# A nanobody against 6-carboxy-5,6,7,8-tetrahydropterin synthase

Our target was 6-carboxy-5,6,7,8-tetrahydropterin synthase, an enzyme from Phycisphaerae bacteria. The site spanned neighboring helices, an adjoining loop and strand, and both ends of the chain.

Here is the target: MPFEIRITRTFCASHQVRMYDGELEPLHGHNWNVTVTVGSDKLDQVGFVTDFHVLEHQLDAILSQLDNLHLNDVPMFSRLNPSAENVALAIAESMRVAPPARVVCVEVTEAPGCSAIYRPGT

And here is the starting nanobody: QVQLQESGGGLVQAGGSLRLSCAASGSSISRYSAGWYRQAPGKQRELVAAIIRIGFPIYANSVKGRFTISRDNAANTVYLQMNSLKPEDTAVYYCNVFRNDSRGYLEEYWGQGTQVTVSS

Modelled complex:
């Protein structure tokens, strides 16, 4: 795909991941960085992959349900361990991008140097 | 292919309640995210509520606390419970299911819509 665009947002949330022994890790919080990448093989009539404002509106709506919360208590994570991977998955599953554009990936950084990427379609 | 059929719309007085149903056929809705959208005359279609495939709801700010989306996978049906209705909720309500396919492209299906009219 010759064209990609990205939008980035930050939200603040705490979480406790259930570890391999079944125990919750200690409570801690992050400033989470979220990057949504959308791609297309061609541009529309005004030269866009898709409108940034449409993407931003969708992402802001999703993140408003996470920001300043404890992720374990958020309905999004009623069935999922609130790992960075599952945050990325949940955001990607919530995005709607009209063809011929598509969601390429969602990248979630919970701490500097610690990122998870989800790529739809597997 | 998924076919969607809405029901439960109608005329109601302000402050009243309605429950919309969206019956799906052709495939299990458990493989999709589902949503309700609405379109008032002269306005663009807007999200009212969605329930993402992994099980969490999203609501438009204008309906939070008043509307509840739910799904019953055994009945292959999505619901929208609408309480404390206001005249500005008057619109055609559309059911939608969606997912990203194996290449990340949007796959979606729409119902034909059901009219909700809220009188003052």
């Amino acid at each position: 795909m010759p064209f990609e665009i990205r939008i980035t947002r930050t939200f603040c949330a705490s979480h406790q991941v259930r570890m391999y022994d079944g125990e919750l890790e200690p409570l801690h919080g992050h400033n989470w960085n979220v990057t949504v990448t959308v791609g297309s093989d061609k541009l529309d009539q005004v030269g866009f992959v898709t409108d940034f404002h449409v993407l931003e509106h969708q992402l802001d709506a999703i993140l408003s349900q996470l920001d300043n919360l404890h992720l374990n208590d958020v309905p999004m994570f009623s069935r999922l361990n609130p790992s960075a991977e599952n945050v990325a998955l949940a955001i990607a599953e919530s995005m709607r991008v009209a063809p011929p554009a598509r969601v390429v990936c969602v990248e979630v950084t919970e701490a500097p140097g610690c990122s998870a990427i989800y790529r739809p379609g597997t | 292919q998924v076919q969607l059929q809405e029901s439960g719309g109608g005329l109601v007085q302000a402050g009243g309640s309605l429950r919309l149903s969206c019956a799906a056929s052709g495939s299990s809705i458990s493989r999709y995210s589902a949503g309700w959208y609405r379109q008032a005359p002269g306005k663009q279609r807007e999200l009212v509520a969605a329930i993402i495939r992994i099980g969490f709801p999203i609501y438009a700010n204008s309906v939070k606390g008043r509307f509840t989306i739910s799904r019953d996978n055994a009945a292959n049906t999505v619901y929208l419970q609408m309480n404390s209705l206001k005249p500005e909720d008057t619109a055609v309500y559309y059911c939608n299911v969606f997912r990203n396919d194996s290449r990340g492209y949007l796959e979606e299906y729409w119902g034909q819509g059901t009219q909700v009219t809220v009188s003052s």

Nothing was measured in a lab: the structures and the verdicts on each change were all computed. Each trial changed the best design so far, which I'll call the parent. Numbering runs sequentially along each chain, without an antibody scheme, and residues belong to the binder unless I assign them to the target.

At the start, the binder's CDR2 loop lay against the helices, while CDR3 followed the target from Ala92 to Arg102.

## Across CDR2 and CDR3

Bearing Ile52→Thr, Asn100→Phe and Arg103→Glu, the binder in our first trial was predicted to bind far less strongly. In the parent, Ile52 rested on target Ser94, Asn100 hydrogen-bonded to the backbone of target Ala92, and the Arg103 backbone bonded to target Arg102. The variant could not be placed reliably, and no single change could be blamed.

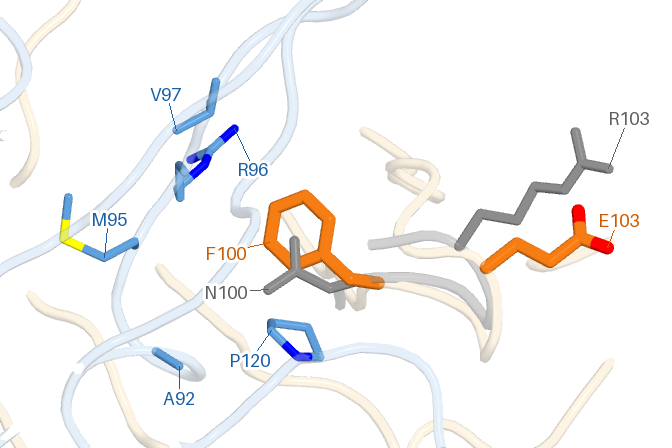
Asn100→Phe and Arg103→Glu, overlaid on the parent's pose, with old side chains gray, new ones orange, and target residues including Ala92 and Arg96 blue. Only one of the repeated predictions is pictured each time, with dashes for its possible hydrogen bonds; a bond that most other predictions lack is treated as absent in the text.

Consider Arg103→Lys. Relative to the parent, predicted affinity was neither raised nor lowered. Lysine added a contact with target Gly121 and kept the bond to target Arg102, as we might expect of a bond made by the backbone. The parent stayed, as it did after every tie or loss.

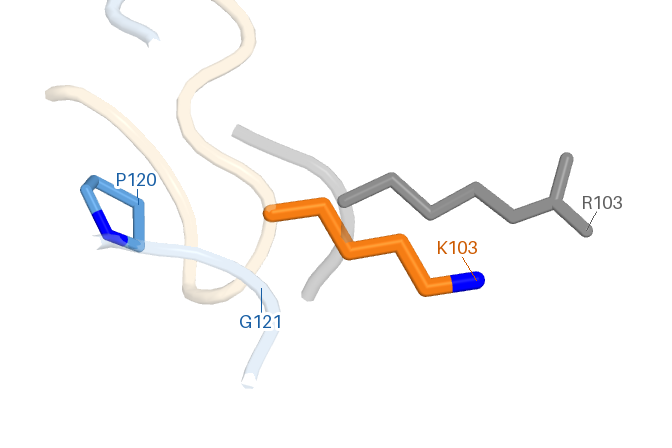
Arg103→Lys beside target Pro120 and Gly121.

Per the model, Pro57→His, Tyr59→Pro and Asn100→Asp together probably impaired recognition severely. Pro57 had grazed target Gln65, Tyr59 had lacked a steady partner, and Asn100 had bonded to target Ala92. No dependable pose emerged, so contacts could not explain the loss.

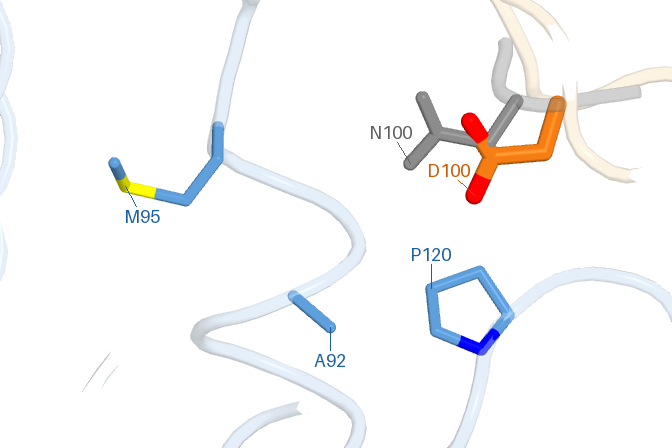
Asn100→Asp, overlaid on the parent's pose, near target Ala92, Met95 and Pro120.

Once Glu108→Asp was made, the modelled interaction was preserved as in the parent. Both acids formed a salt bridge with target Arg96, suggesting that this pairing could tolerate a side chain one carbon shorter.

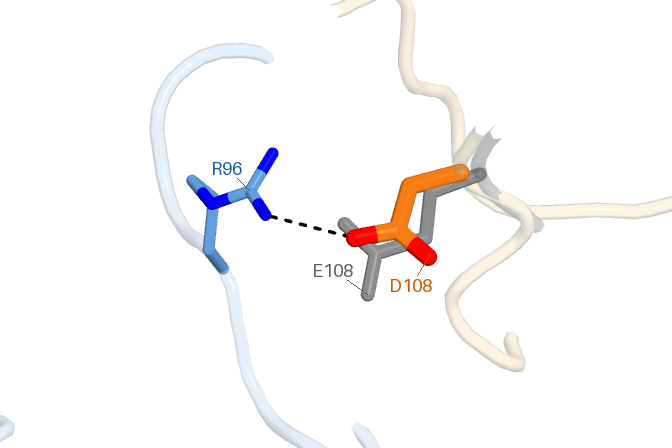
Glu108→Asp beside target Arg96.

What Ile52→Val, Asn100→Arg and Tyr105→Val did to predicted binding was reduce it sharply. The original residues had met target Ser94, Ala92 and Arg102, respectively. With three changes and an uncertain placement, the cause remained open.

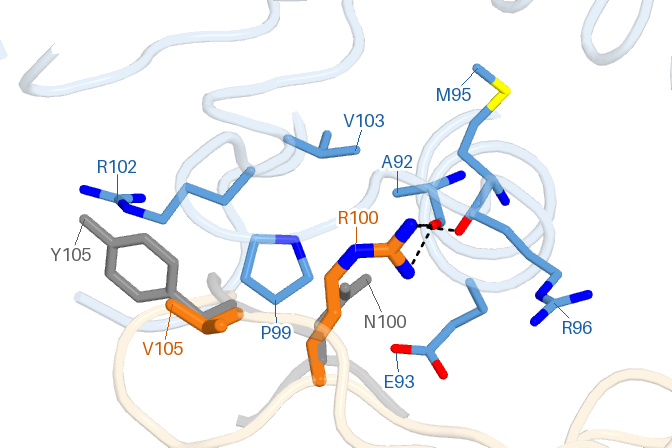
Asn100→Arg and Tyr105→Val, with target residues including Ala92, Pro99 and Arg102.

Bearing Ser33→Val, Phe56→Met and Tyr59→Phe, the binder was predicted to bind with about unchanged strength. Val33 newly brushed target Glu93 and Ser94, position 56 traded packing on target Pro75 for a backbone hydrogen bond to target Gln65, and position 59 stayed unengaged. Ile58 and Phe98 gained packing, while Asn96 lost its bond to target Arg96. Perhaps the gains and losses cancelled.

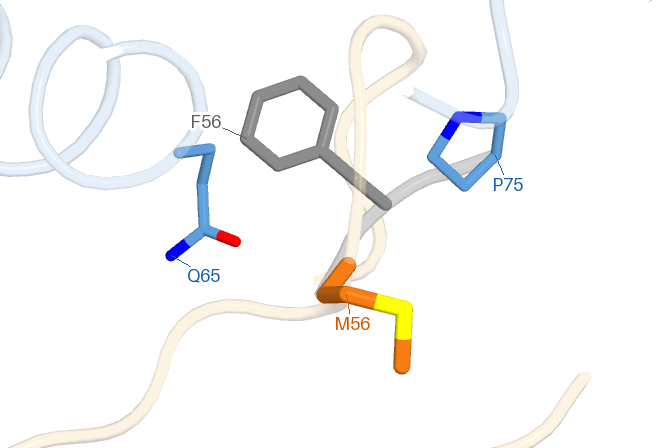
Phe56→Met near target Gln65 and Pro75, with the parent overlaid on the new pose.

## Around target Glu93 and the loop beyond

Now consider Pro57→Ile, Phe98→Trp and Asn100→Phe. Predicted affinity was raised greatly, and all three were carried forward. Position 57 still only grazed target Gln65. Trp98 kept the packing on target Arg96 and added a hydrogen bond to the backbone of target Glu93, something phenylalanine's ring cannot offer. Position 100 exchanged its bond to target Ala92 for packing on target Glu93.

Elsewhere, Ile54 gained target Met76 and Leu89, and Phe56 moved from target Pro75 to target Ile62. More nonpolar contact plausibly helped, but the credit belonged to the three changes jointly.

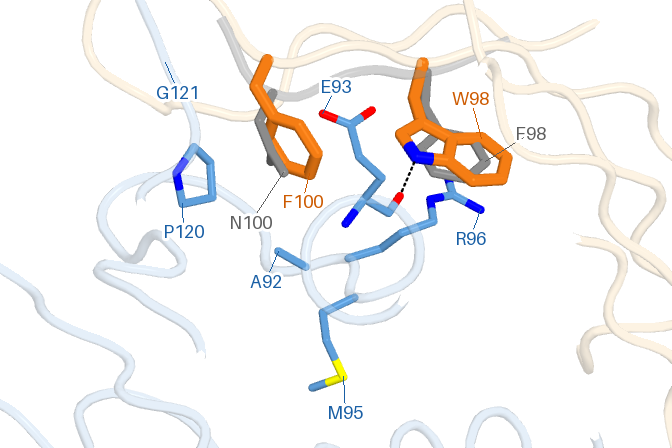
Asn100→Phe and Phe98→Trp, with target residues including Ala92, Glu93 and Arg96.

Per the model, Tyr105→Phe probably left recognition intact. The ring still lay against target Pro99, Ala101 and Arg102, and also reached target Met1. The hydroxyl seemed dispensable, though the parent kept its tyrosine.

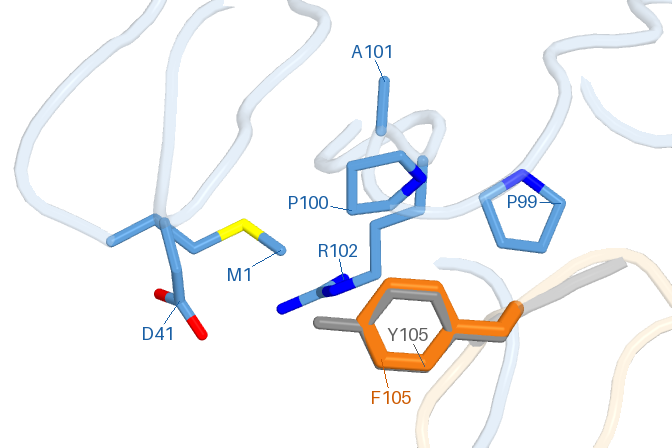
Tyr105→Phe among target Met1, Pro99, Ala101 and Arg102.

Once Ile54→Tyr was made, the computed interaction was badly undermined. Isoleucine had nestled among target Met76, Leu89 and Ala90; tyrosine retained only the leucine. Phe56 also shifted, leaving target Ile62, Gln65 and Leu66 for target Phe77, Leu80 and Asn86. The larger ring probably fitted this nonpolar patch poorly and displaced its neighbor.

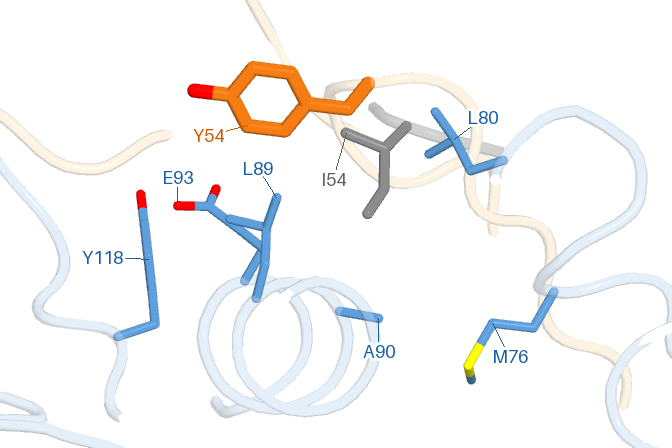
Ile54→Tyr near target Met76, Leu80, Leu89 and Ala90.

What Leu106→Phe did to predicted binding was reduce it greatly. Leucine had skimmed target Val97, Ala98 and Pro99. Phenylalanine instead leaned on target Arg96, and Phe100 gained target Ala92. Notice that added packing accompanied a worse result: the contacts offered no clear explanation.

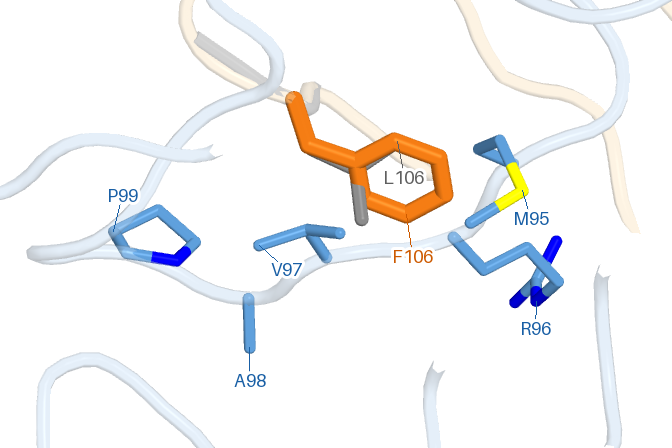
Leu106→Phe along the target from Met95 to Pro99.

Bearing Ile52→Thr alone, the binder was predicted to bind more strongly, and it became the parent. Threonine kept isoleucine's packing on target Glu93 and Ser94 while adding a hydrogen bond to the glutamate. Arg53 and Ile54 also settled against that glutamate, with Ile54 bonding to it through its backbone. A small hydroxyl-bearing residue apparently suited this acidic neighbor.

Remember that Thr52 and Phe100 both appeared in our unsuccessful first trial. That cast suspicion on Arg103→Glu, although the surrounding sequence differed too.

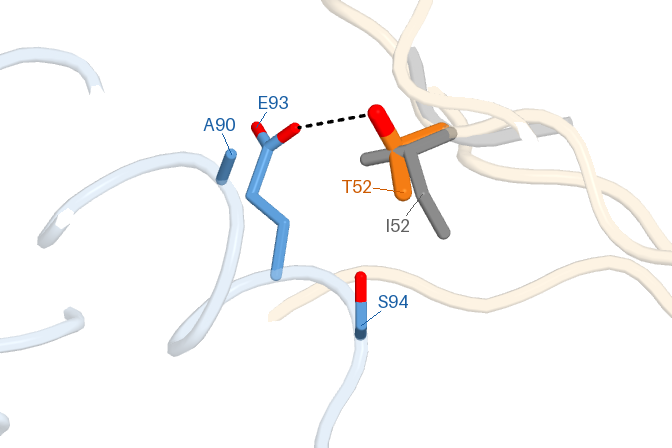
Ile52→Thr beside target Ala90, Glu93 and Ser94.

## The aromatic residues of CDR3

Consider Tyr105→Glu. Relative to the new parent, expected affinity was lowered. Tyrosine had covered target Met1, Pro99, Ala101 and Arg102, whereas glutamate scarcely reached the arginine, and Leu106 lost its hold on target Val97. Since phenylalanine had been tolerated here, a broad ring seemed more useful than a complementary charge.

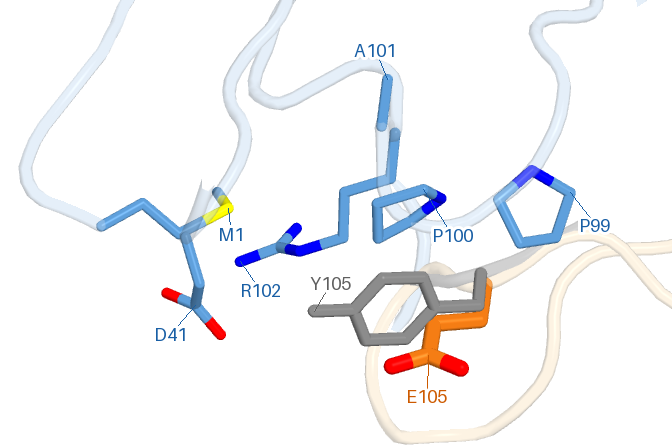
Tyr105→Glu with target Met1, Pro99, Ala101 and Arg102.

Per the model, Trp98→Asn probably impaired recognition, and by a wide margin. Asparagine found no lasting contact, giving up both the bond to the backbone of target Glu93 and the packing on target Arg96. In CDR2, Ile54 let go of target Glu93, and Tyr59 lost a backbone bond it had by then formed with target Gln65. Tryptophan may therefore have helped seat both loops.

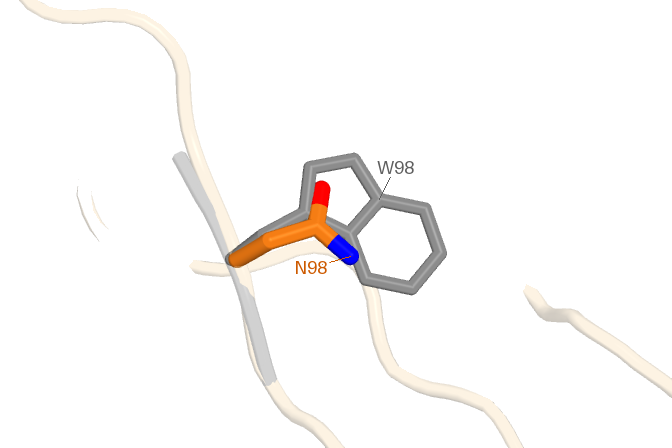
Trp98→Asn, with the parent overlaid on the new pose and no target residue near enough to draw.

## CDR2 along the helices

Once Tyr59→His was made, the predicted interaction remained much as in the parent. Both residues bonded to target Gln65 through their backbone, which likely explained why the side chain mattered little.

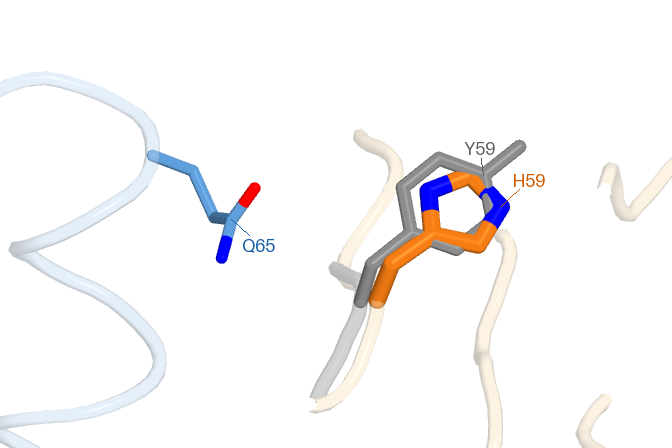
Tyr59→His beside target Gln65.

What Arg53→Lys, Gly55→Ile and Arg103→Tyr did to modelled binding was reduce it. Lys53 still touched target Glu93 but lacked arginine's salt bridge. Ile55 brushed target Pro75 and Met76, where glycine had brushed only the methionine, and Tyr103 kept the backbone bond to target Arg102.

Phe56 and Ile58 gained packing, but Thr52 left target Ser94, and the backbone bonds from Ile54 to target Glu93 and from Ser102 to target Thr122 disappeared. A loosened network around the glutamate was a plausible cause, though no change was tested alone.

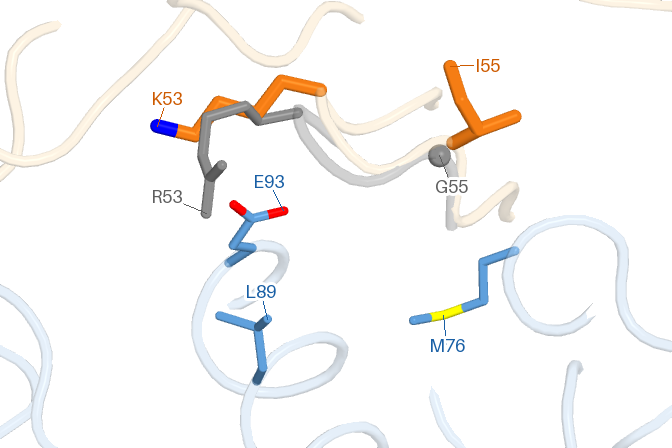
Arg53→Lys and Gly55→Ile near target Met76, Leu89 and Glu93.

## The whole interface

The best design carried Ile52→Thr, Pro57→Ile, Phe98→Trp and Asn100→Phe. It had a confidently modelled interface and was predicted to bind far better than the starting nanobody.

Here is its sequence: QVQLQESGGGLVQAGGSLRLSCAASGSSISRYSAGWYRQAPGKQRELVAAITRIGFIIYANSVKGRFTISRDNAANTVYLQMNSLKPEDTAVYYCNVWRFDSRGYLEEYWGQGTQVTVSS

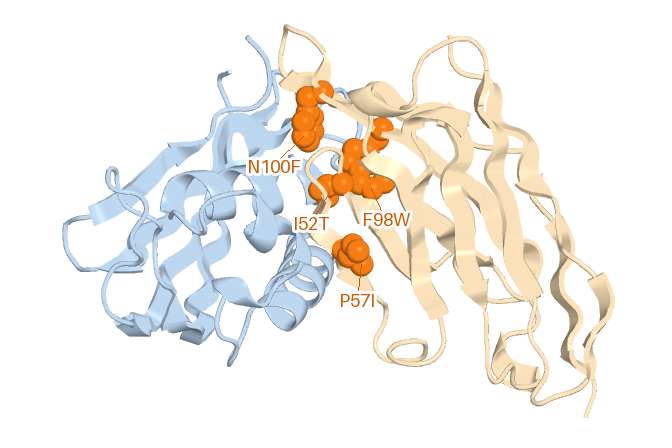
The final complex, with the target pale blue, the binder pale orange, and side chains that differ from the start as orange spheres.

So what did this target want? The predictions favored surrounding its Glu93 with a small hydrogen-bonding side chain at binder position 52, a salt-bridging arginine at 53, tryptophan at 98 and, less certainly, phenylalanine at 100. Target Arg96 was held by that same tryptophan, by hydrogen bonds from Tyr37 and Asn96, and by either acid at 108.

On the flanks, they favored a compact, branched hydrophobic residue at 54, with Phe56 packed alongside, and an aromatic ring at 105. Positions 59 and 103 bonded through their backbones and tolerated conservative changes. The predictions argued against tyrosine at 54, phenylalanine at 106, and replacing the rings at 98 or 105 with smaller polar side chains.